Researcher: The target is a VOC domain-containing protein: MISHVFTGIQDFEKSFSFYSPLMTELGLVLKFKDAGKPWAGWMSADQPRPLFVIGKPYNGEAAQHGNGQMVALLAASRATVQRAYDAALAHGGTCEGPPGLRPQYHPNYYGAYFRDPDGNKLCVCCHHEEADAG

The starting nanobody, numbered sequentially like the target, is: QVQLVESGGGVVQPGRSLRLSCAASGFTFEDYYMGWYRQAPGKQRELVASIFLDPDGTNYADSVKGRFTISRDNSKNTMYLQMNSLKPEDTAVYYCATDEWENFADKTYWGQGTQVTVSS

Folding the sequences together gives this model.
């Protein structure tokens, strides 16, 4: 369904410092990192698509986040959602909603929301039923 | 100019081992993932193993899991494939490859291939 997501950023080293630990918690692998372009891309190790790519806009203009746009990344467990959220805030992210159940979506939706250093909104979420006591 | 050169192929009996090497030049080796592919006669080229930039970032086709090990040595710009417990169905030409991102399009660079034949 989705080939890749491209997220515009301004300061590559700052953005890479934010995304690298986040992607590690989500179990995603770094396919490429080229500071000269600049860009970096992550994927699931067993699936060539989708890619999550960060870089400067192709047209050379300043990166801008879009109001109402959000990329939601899957986490393997609720504990992974918590660790991904903590990593995001520790590395320059801004909270938009702490980890927790959102039963208005469905009974097992467990998600966290934050922005990257350029204001791009992200979600990390898990949909599974879990037996561990919250 | 990107160049990939495979070596280490040969003819072996079932159950034996081979180690393939891929010498790379013309790009910053440590900044890009590498892959091993194979193509048997009359079949499409298939991914065998991938190695990413992360310390333990590897992936294997189900048919080779537990038998093959991909590795890389960034100081030598060389990728390896250790192939243990070889089977007749592993007979193929083995290629190393890498991708270059250019304007959001993949461009895959291929080596010339090395023949692996597993027969009694």
């Amino acid at each position: 369904m989705i080939s890749h997501v491209f997220t515009g950023i301004q300061d590559f080293e700052k953005s890479f410092s934010f995304y690298s630990p986040l992607m590690t918690e989500l179990g995603l692998v770094l396919k490429f990192k080229d500071a000269g372009k600049p860009w970096a891309g992550w994927m699931s190790a067993d699936q060539p698509r989708p890619l999550f790519v960060i870089g400067k806009p192709y047209n050379g203009e300043a990166a801008q986040h879009g109001n109402g746009q959000m990329v939601a990344l899957l986490a393997a467990s609720r504990a992974t959602v918590q660790r991904a959220y903590d990593a995001a805030l520790a590395h320059g992210g801004t909270c938009e909603g702490p980890p927790g159940l959102r039963p208005q979506y469905h009974p097992n939706y467990y998600g966290a929301y934050f922005r990257d250093p350029d204001g791009n909104k992200l979600c990390v979420c898990c949909h599974h039923e879990e037996a561990d006591a919250g | 100019q990107v160049q990939l050169v495979e070596s280490g192929g040969g003819v072996v009996q079932p159950g034996r081992s081979l180690r393939l090497s891929c010498a790379a030049s013309g790009f910053t080796f440590e900044d890009y993932y590498m892959g091993w592919y194979r193509q048997a006669p009359g079949k499409q080229r298939e991914l065998v193993a991938s190695i990413f930039l992360d310390p333990d970032g590897t992936n294997y086709a189900d048919s080779v899991k537990g038998r093959f090990t991909i590795s890389r040595d960034n100081s030598k710009n060389t990728m390896y494939l250790q192939m243990n417990s070889l089977k007749p169905e592993d007979t193929a030409v083995y290629y190393c490859a890498t991708d270059e991102w250019e304007n959001f399009a993949d461009k895959t660079y291929w080596g010339q291939g090395t023949q692996v034949t597993v027969s009694s």

Modeller: All structures and binding effects here are computed predictions, not experimental measurements.

Researcher: The first trial is L53S, in the binder's CDR2. The leucine lies against target L30 and F32 and shares a backbone hydrogen bond with L30. What does serine do?

Modeller: The variant is predicted to bind far more weakly, and no reliable pose emerges. Serine keeps the backbone groups needed for that bond, so the likely loss is leucine's nonpolar contact. The starting design remains the template, the best so far on which each trial builds.

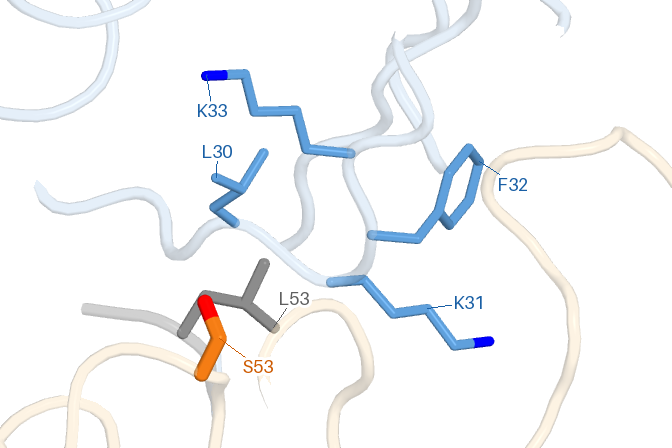
L53S overlaid on the template's pose near target L30 and F32, with the old side chain gray, the new one orange and target residues blue. In every panel, a dashed line is a polar contact in that particular model; the description keeps to bonds found in a majority of the models.

Researcher: What about D31Q+D54A? Binder D31, in CDR1, pairs its backbone with that of target K33. Binder D54, in CDR2, touches target V29 and L30 and hydrogen-bonds to the L30 backbone.

Modeller: The modelled interaction gets much weaker, leaving no trustworthy contacts to read. Removing the polar group at binder position 54 may unsettle CDR2, but this trial cannot separate the two replacements.

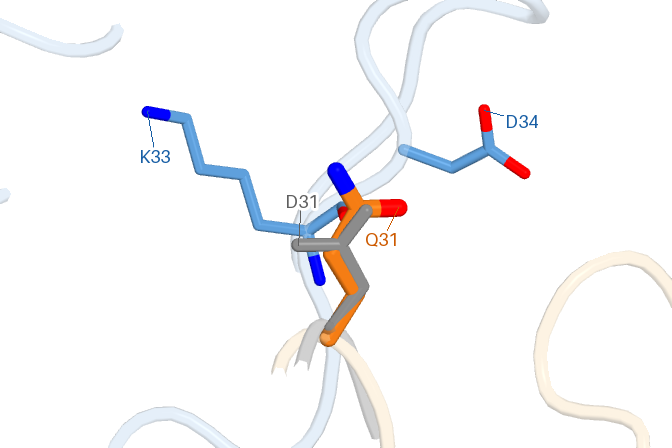
D31Q overlaid on the template's pose beside target K33 and D34.

Researcher: Binder F52, in CDR2, rests on target V29, L30, K31, M43 and A45. How does F52L fare?

Modeller: It is expected to hurt badly, and the binder's placement becomes uncertain. Leucine is still hydrophobic, but probably cannot cover this broad patch as a flat ring does.

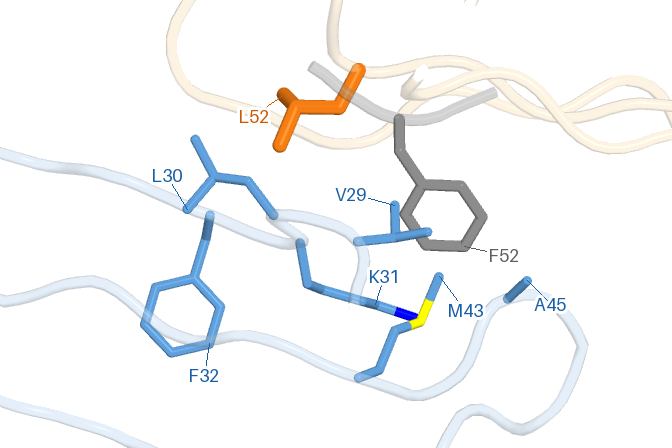
F52L among target V29, L30, K31, M43 and A45.

Researcher: D54V replaces only the binder aspartate that meets target V29 and bonds to the L30 backbone. What happens?

Modeller: Predicted binding is much weaker, with no dependable pose. Valine's branched side chain cannot hydrogen-bond, which suggests that this site needs aspartate's polarity or the loop shape it supports. That would also fit the result for the pair containing D54A.

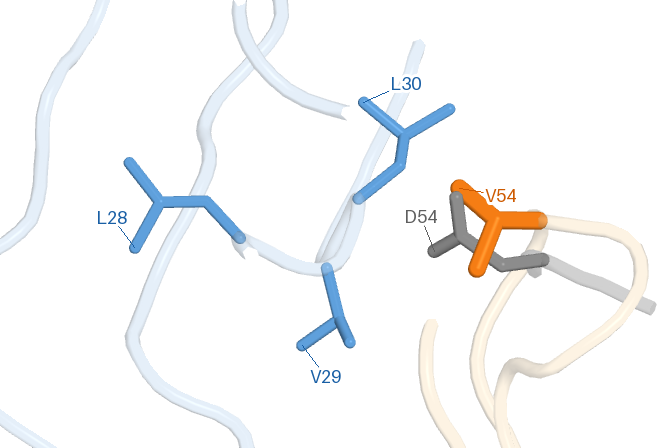
D54V next to target L28, V29 and L30.

Researcher: And L53F+N59D, both in CDR2? Binder L53 contacts target L30 and F32, while binder N59 sits against target A45 and D46, hydrogen-bonding to the A45 backbone.

Modeller: Together they greatly weaken the modelled interaction, and the complex is poorly defined. Phenylalanine may crowd the leucine's space, and aspartate would bring a negative charge near target D46. Either could be responsible.

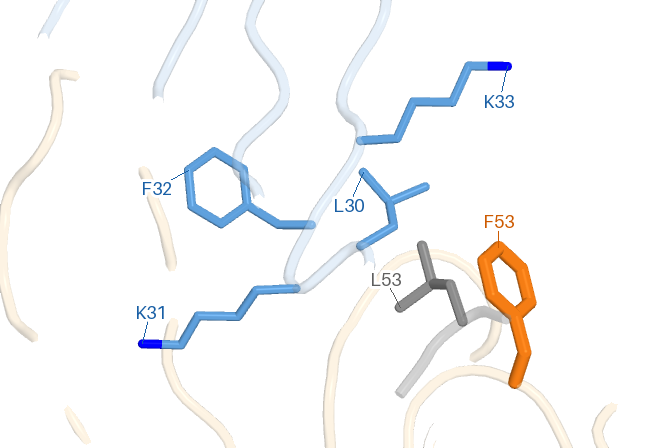
L53F overlaid on the template's pose near target L30, K31, F32 and K33.

Researcher: L53S+F104L combines the serine at the target L30 and F32 contact with a CDR3 replacement, where binder F104 leans on target Y58. What is the outcome?

Modeller: This variant is predicted to bind much more weakly and has no settled pose. L53S alone already does that, so we learn little about whether binder position 104 needs its ring.

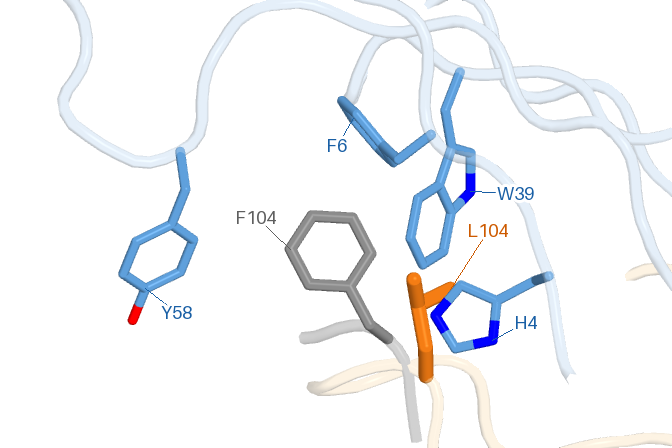
F104L with target H4, F6, W39 and Y58.

Researcher: F52M puts methionine where the binder's ring meets target V29 through K31, M43 and A45. How does it compare?

Modeller: The modelled interaction is far weaker than the template's, without a credible bound arrangement. As with leucine, hydrophobicity seems insufficient, and the ring's rigid shape probably matters.

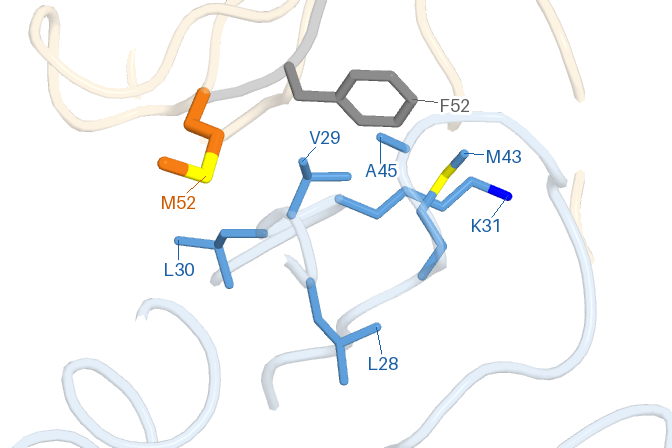
F52M beside target V29, L30, K31, M43 and A45.

Researcher: What does L53E do at the binder's contact with target L30 and F32?

Modeller: It is expected to hurt severely, and no pose can be trusted. Holding a carboxylate against two nonpolar side chains would likely cost it favorable contact with water.

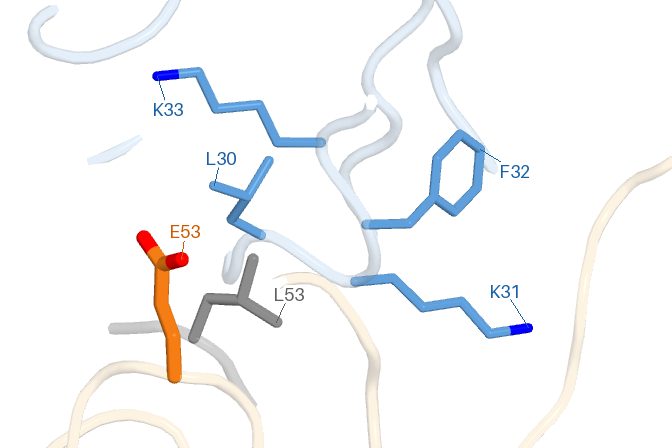
L53E overlaid on the template's pose near target L30 and F32.

Researcher: Binder W101, in CDR3, nestles against target F32, W39 and L51. What is predicted for W101V?

Modeller: Much weaker binding is predicted, with the binder's position unresolved. Valine is probably too short to span the aromatic and aliphatic side chains that tryptophan reaches.

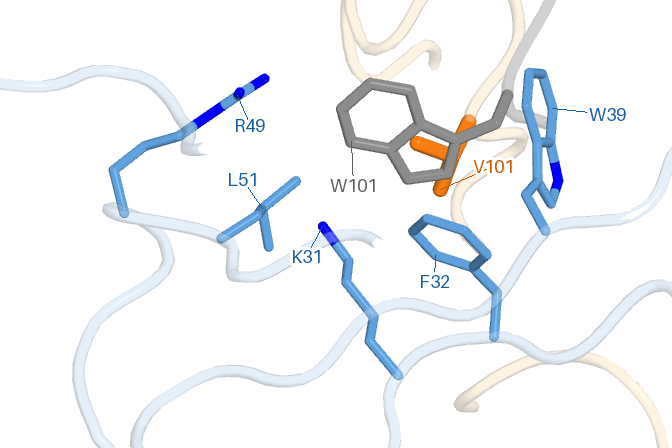
W101V facing target F32, W39 and L51.

Researcher: L53A+W101F alters both the binder leucine on target L30 and F32 and the tryptophan on target F32, W39 and L51. How does that go?

Modeller: The modelled interaction weakens sharply and gives no reliable geometry. Both replacements remove nonpolar surface around target F32, a plausible cause, though the effect of phenylalanine alone is unknown. The template is still the starting design.

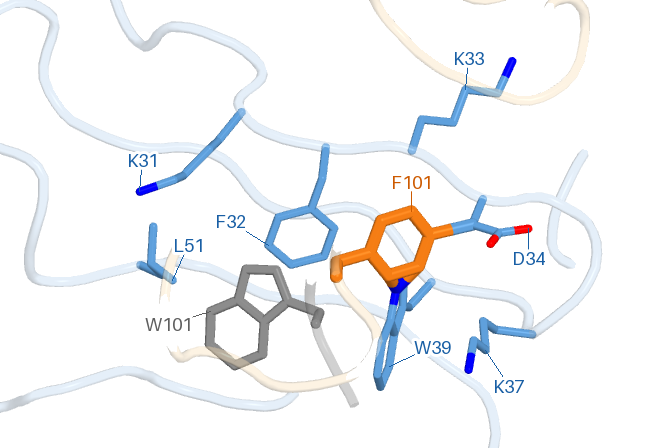
W101F near target F32, W39 and L51.

Researcher: E102D+D106E exchanges two acids in CDR3. Binder E102 only grazes target W39, and binder D106 forms a salt bridge with target R49. What follows?

Modeller: The pair is predicted to bind more tightly and becomes the template. Binder E106 keeps the bridge to target R49, adds one to K31, and lies against K31 and L51. Binder D102 still hardly meets target W39, while binder N103 gains contact with it. Glutamate's extra carbon plausibly lets it reach both positive charges, but neither replacement is isolated, so the credit belongs to the pair.

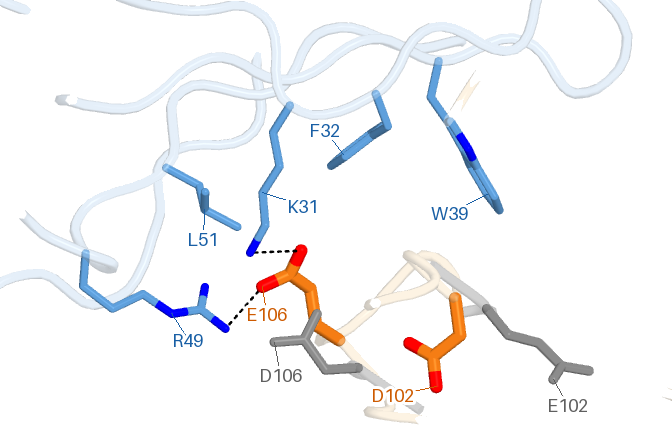
E102D+D106E with target K31, W39, R49 and L51.

Researcher: On that template, F52W enlarges the binder ring at the patch around target V29, M43 and A45. What is the effect?

Modeller: It is expected to hurt greatly, and the prediction yields no firm pose. Tryptophan may simply be too bulky. Taken with leucine and methionine, this suggests a site matched to phenylalanine in both size and shape.

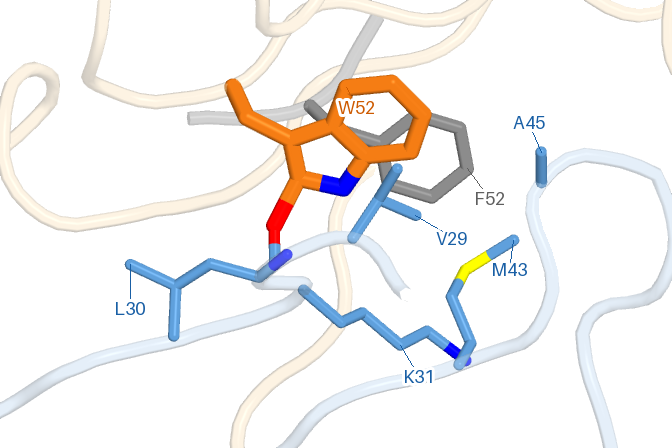
F52W against target V29, L30, K31, M43 and A45.

Researcher: Binder E100, in CDR3, has no consistent contact with the target. What comes of E100I?

Modeller: The modelled interaction gets stronger, so I100 joins the template. It makes no steady target contact either, but contacts nearby shift. Binder F104 now touches target F6, while binder W101, N103 and E106 lose packing against target F6, W39 and K31, respectively. These changes do not explain the gain, though an effect on the loop's shape or charge is possible.

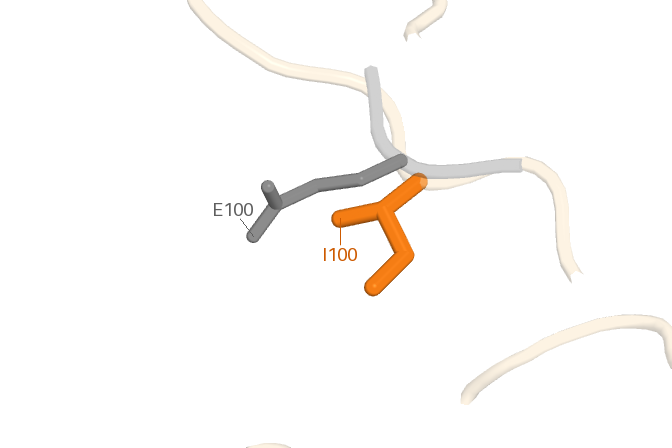
E100I, with no target residue close enough to be drawn.

Researcher: In CDR1, binder Y32 lies against target F32 and hydrogen-bonds to target D34. What about Y32A?

Modeller: That variant is predicted to bind far more weakly, with no convincing placement. Alanine has neither the ring nor the hydroxyl, so it probably gives up a nonpolar and a polar contact at once.

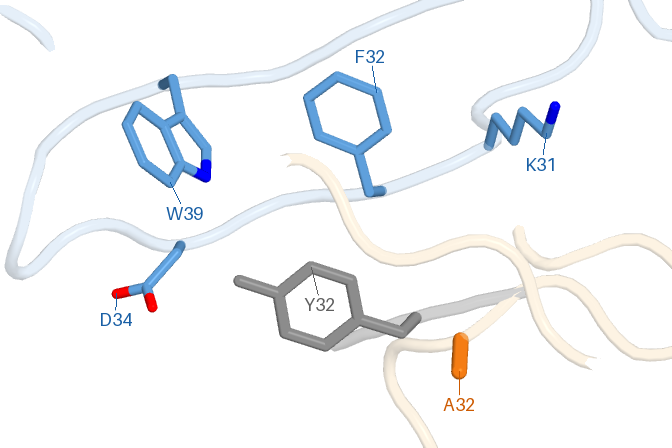
Y32A near target F32, D34 and W39.

Researcher: N59L+E106Y replaces the binder asparagine beside target A45 and D46, and the glutamate that bridges target K31 and R49. How does it fare?

Modeller: The modelled interaction becomes much weaker, and the new contacts cannot be assigned. Tyrosine lacks the charge for those salt bridges, and leucine lacks asparagine's hydrogen-bonding amide. Either loss could matter, and the template keeps N59 and E106.

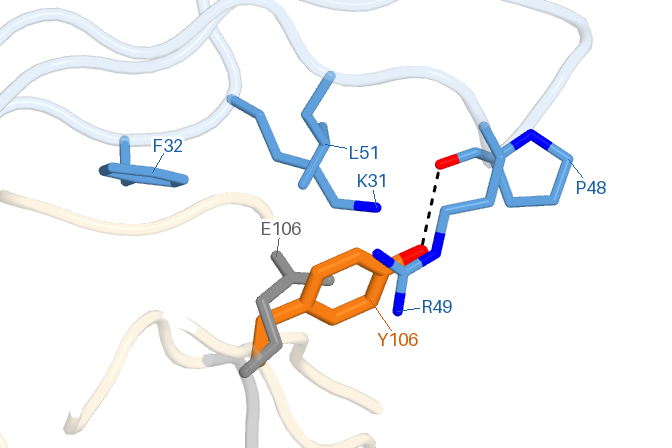
E106Y beside target K31, R49 and L51.

Researcher: In the current template, binder W101 touches target H4, F32, W39, L51 and V53. What does W101V do in this setting?

Modeller: Again it is expected to hurt badly, though this time there is a pose to read. Of those target residues, valine reaches only F32 and W39. Binder D102 gains a salt bridge to target K37, and binder N59 loses its hydrogen bond to the target A45 backbone. The added charge pair apparently cannot make up for tryptophan's broad surface.

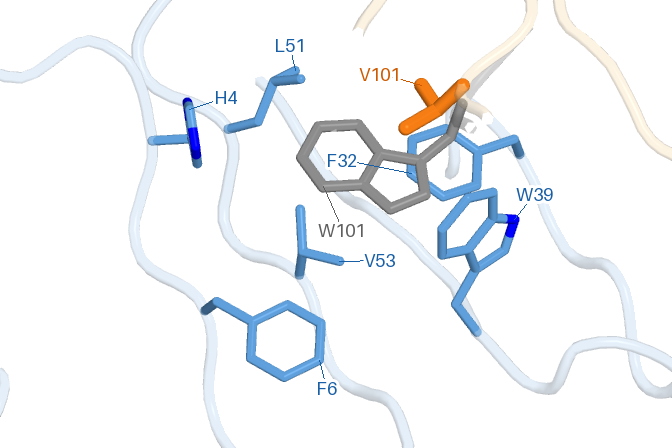
W101V among target H4, F32, W39, L51 and V53.

Researcher: Binder N103, in CDR3, only brushes target W39 and Y58. What happens with N103Y?

Modeller: It is predicted to bind more tightly and is carried forward. Binder Y103 settles against target F6, W39 and Y58 and hydrogen-bonds to the backbone of target K56. Elsewhere, binder D31 and Y32 gain contact with target D34, and binder F52 with target K31, while binder F104 loses target F6. Tyrosine likely suits this site because its ring fills space among aromatic residues while its hydroxyl can reach a polar partner.

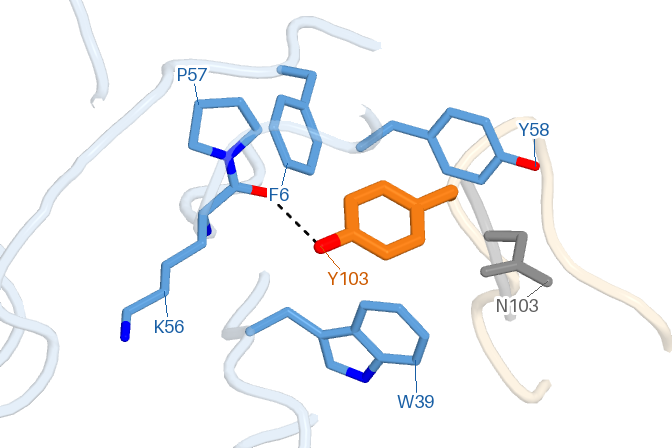
N103Y with target F6, W39, K56 and Y58.

Researcher: Which design ranks best overall?

Modeller: The one carrying E100I+E102D+N103Y+D106E, which has a confidently modelled interface and is predicted to bind far more tightly than the start. Its sequence is: QVQLVESGGGVVQPGRSLRLSCAASGFTFEDYYMGWYRQAPGKQRELVASIFLDPDGTNYADSVKGRFTISRDNSKNTMYLQMNSLKPEDTAVYYCATDIWDYFAEKTYWGQGTQVTVSS

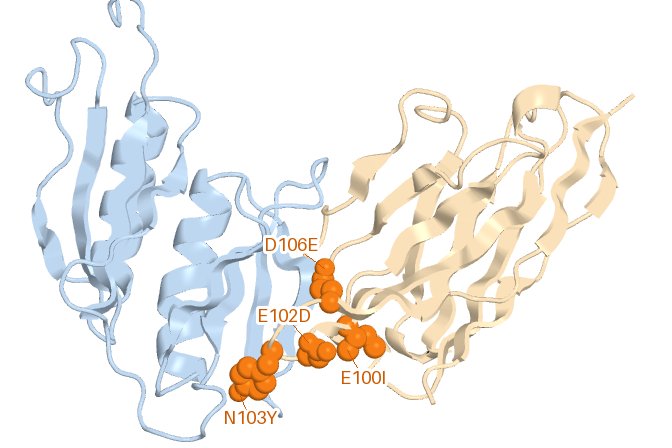
The whole final complex, with the target pale blue, the binder pale orange and the side chains that differ from the start as orange spheres.

Researcher: What does this target want from a binder?

Modeller: The predictions favor backbone pairing between binder D31, Y33 and L53 and the target strand from L30 to K33, supported by closely fitting side chains. On the binder, that means tyrosine at 32 for target F32 and D34, phenylalanine at 52 for the patch around target V29 and M43, leucine at 53 for target L30 and F32, and aspartate at 54 beside the target L30 backbone.

In CDR3, they favor tryptophan at 101 and tyrosine at 103 to cover the aromatic surface around target W39. They also favor glutamate at 106 between target K31 and R49, a gain seen only together with binder D102, and isoleucine over glutamate at 100, for unclear reasons.

They argue against shrinking binder Y32 or W101, making L53 polar or charged, putting valine at 54, or exchanging F52 even for leucine, methionine or tryptophan. Keeping binder D31, N59 and F104, and a negative charge at 106, is the cautious choice, since each is removed only alongside another replacement.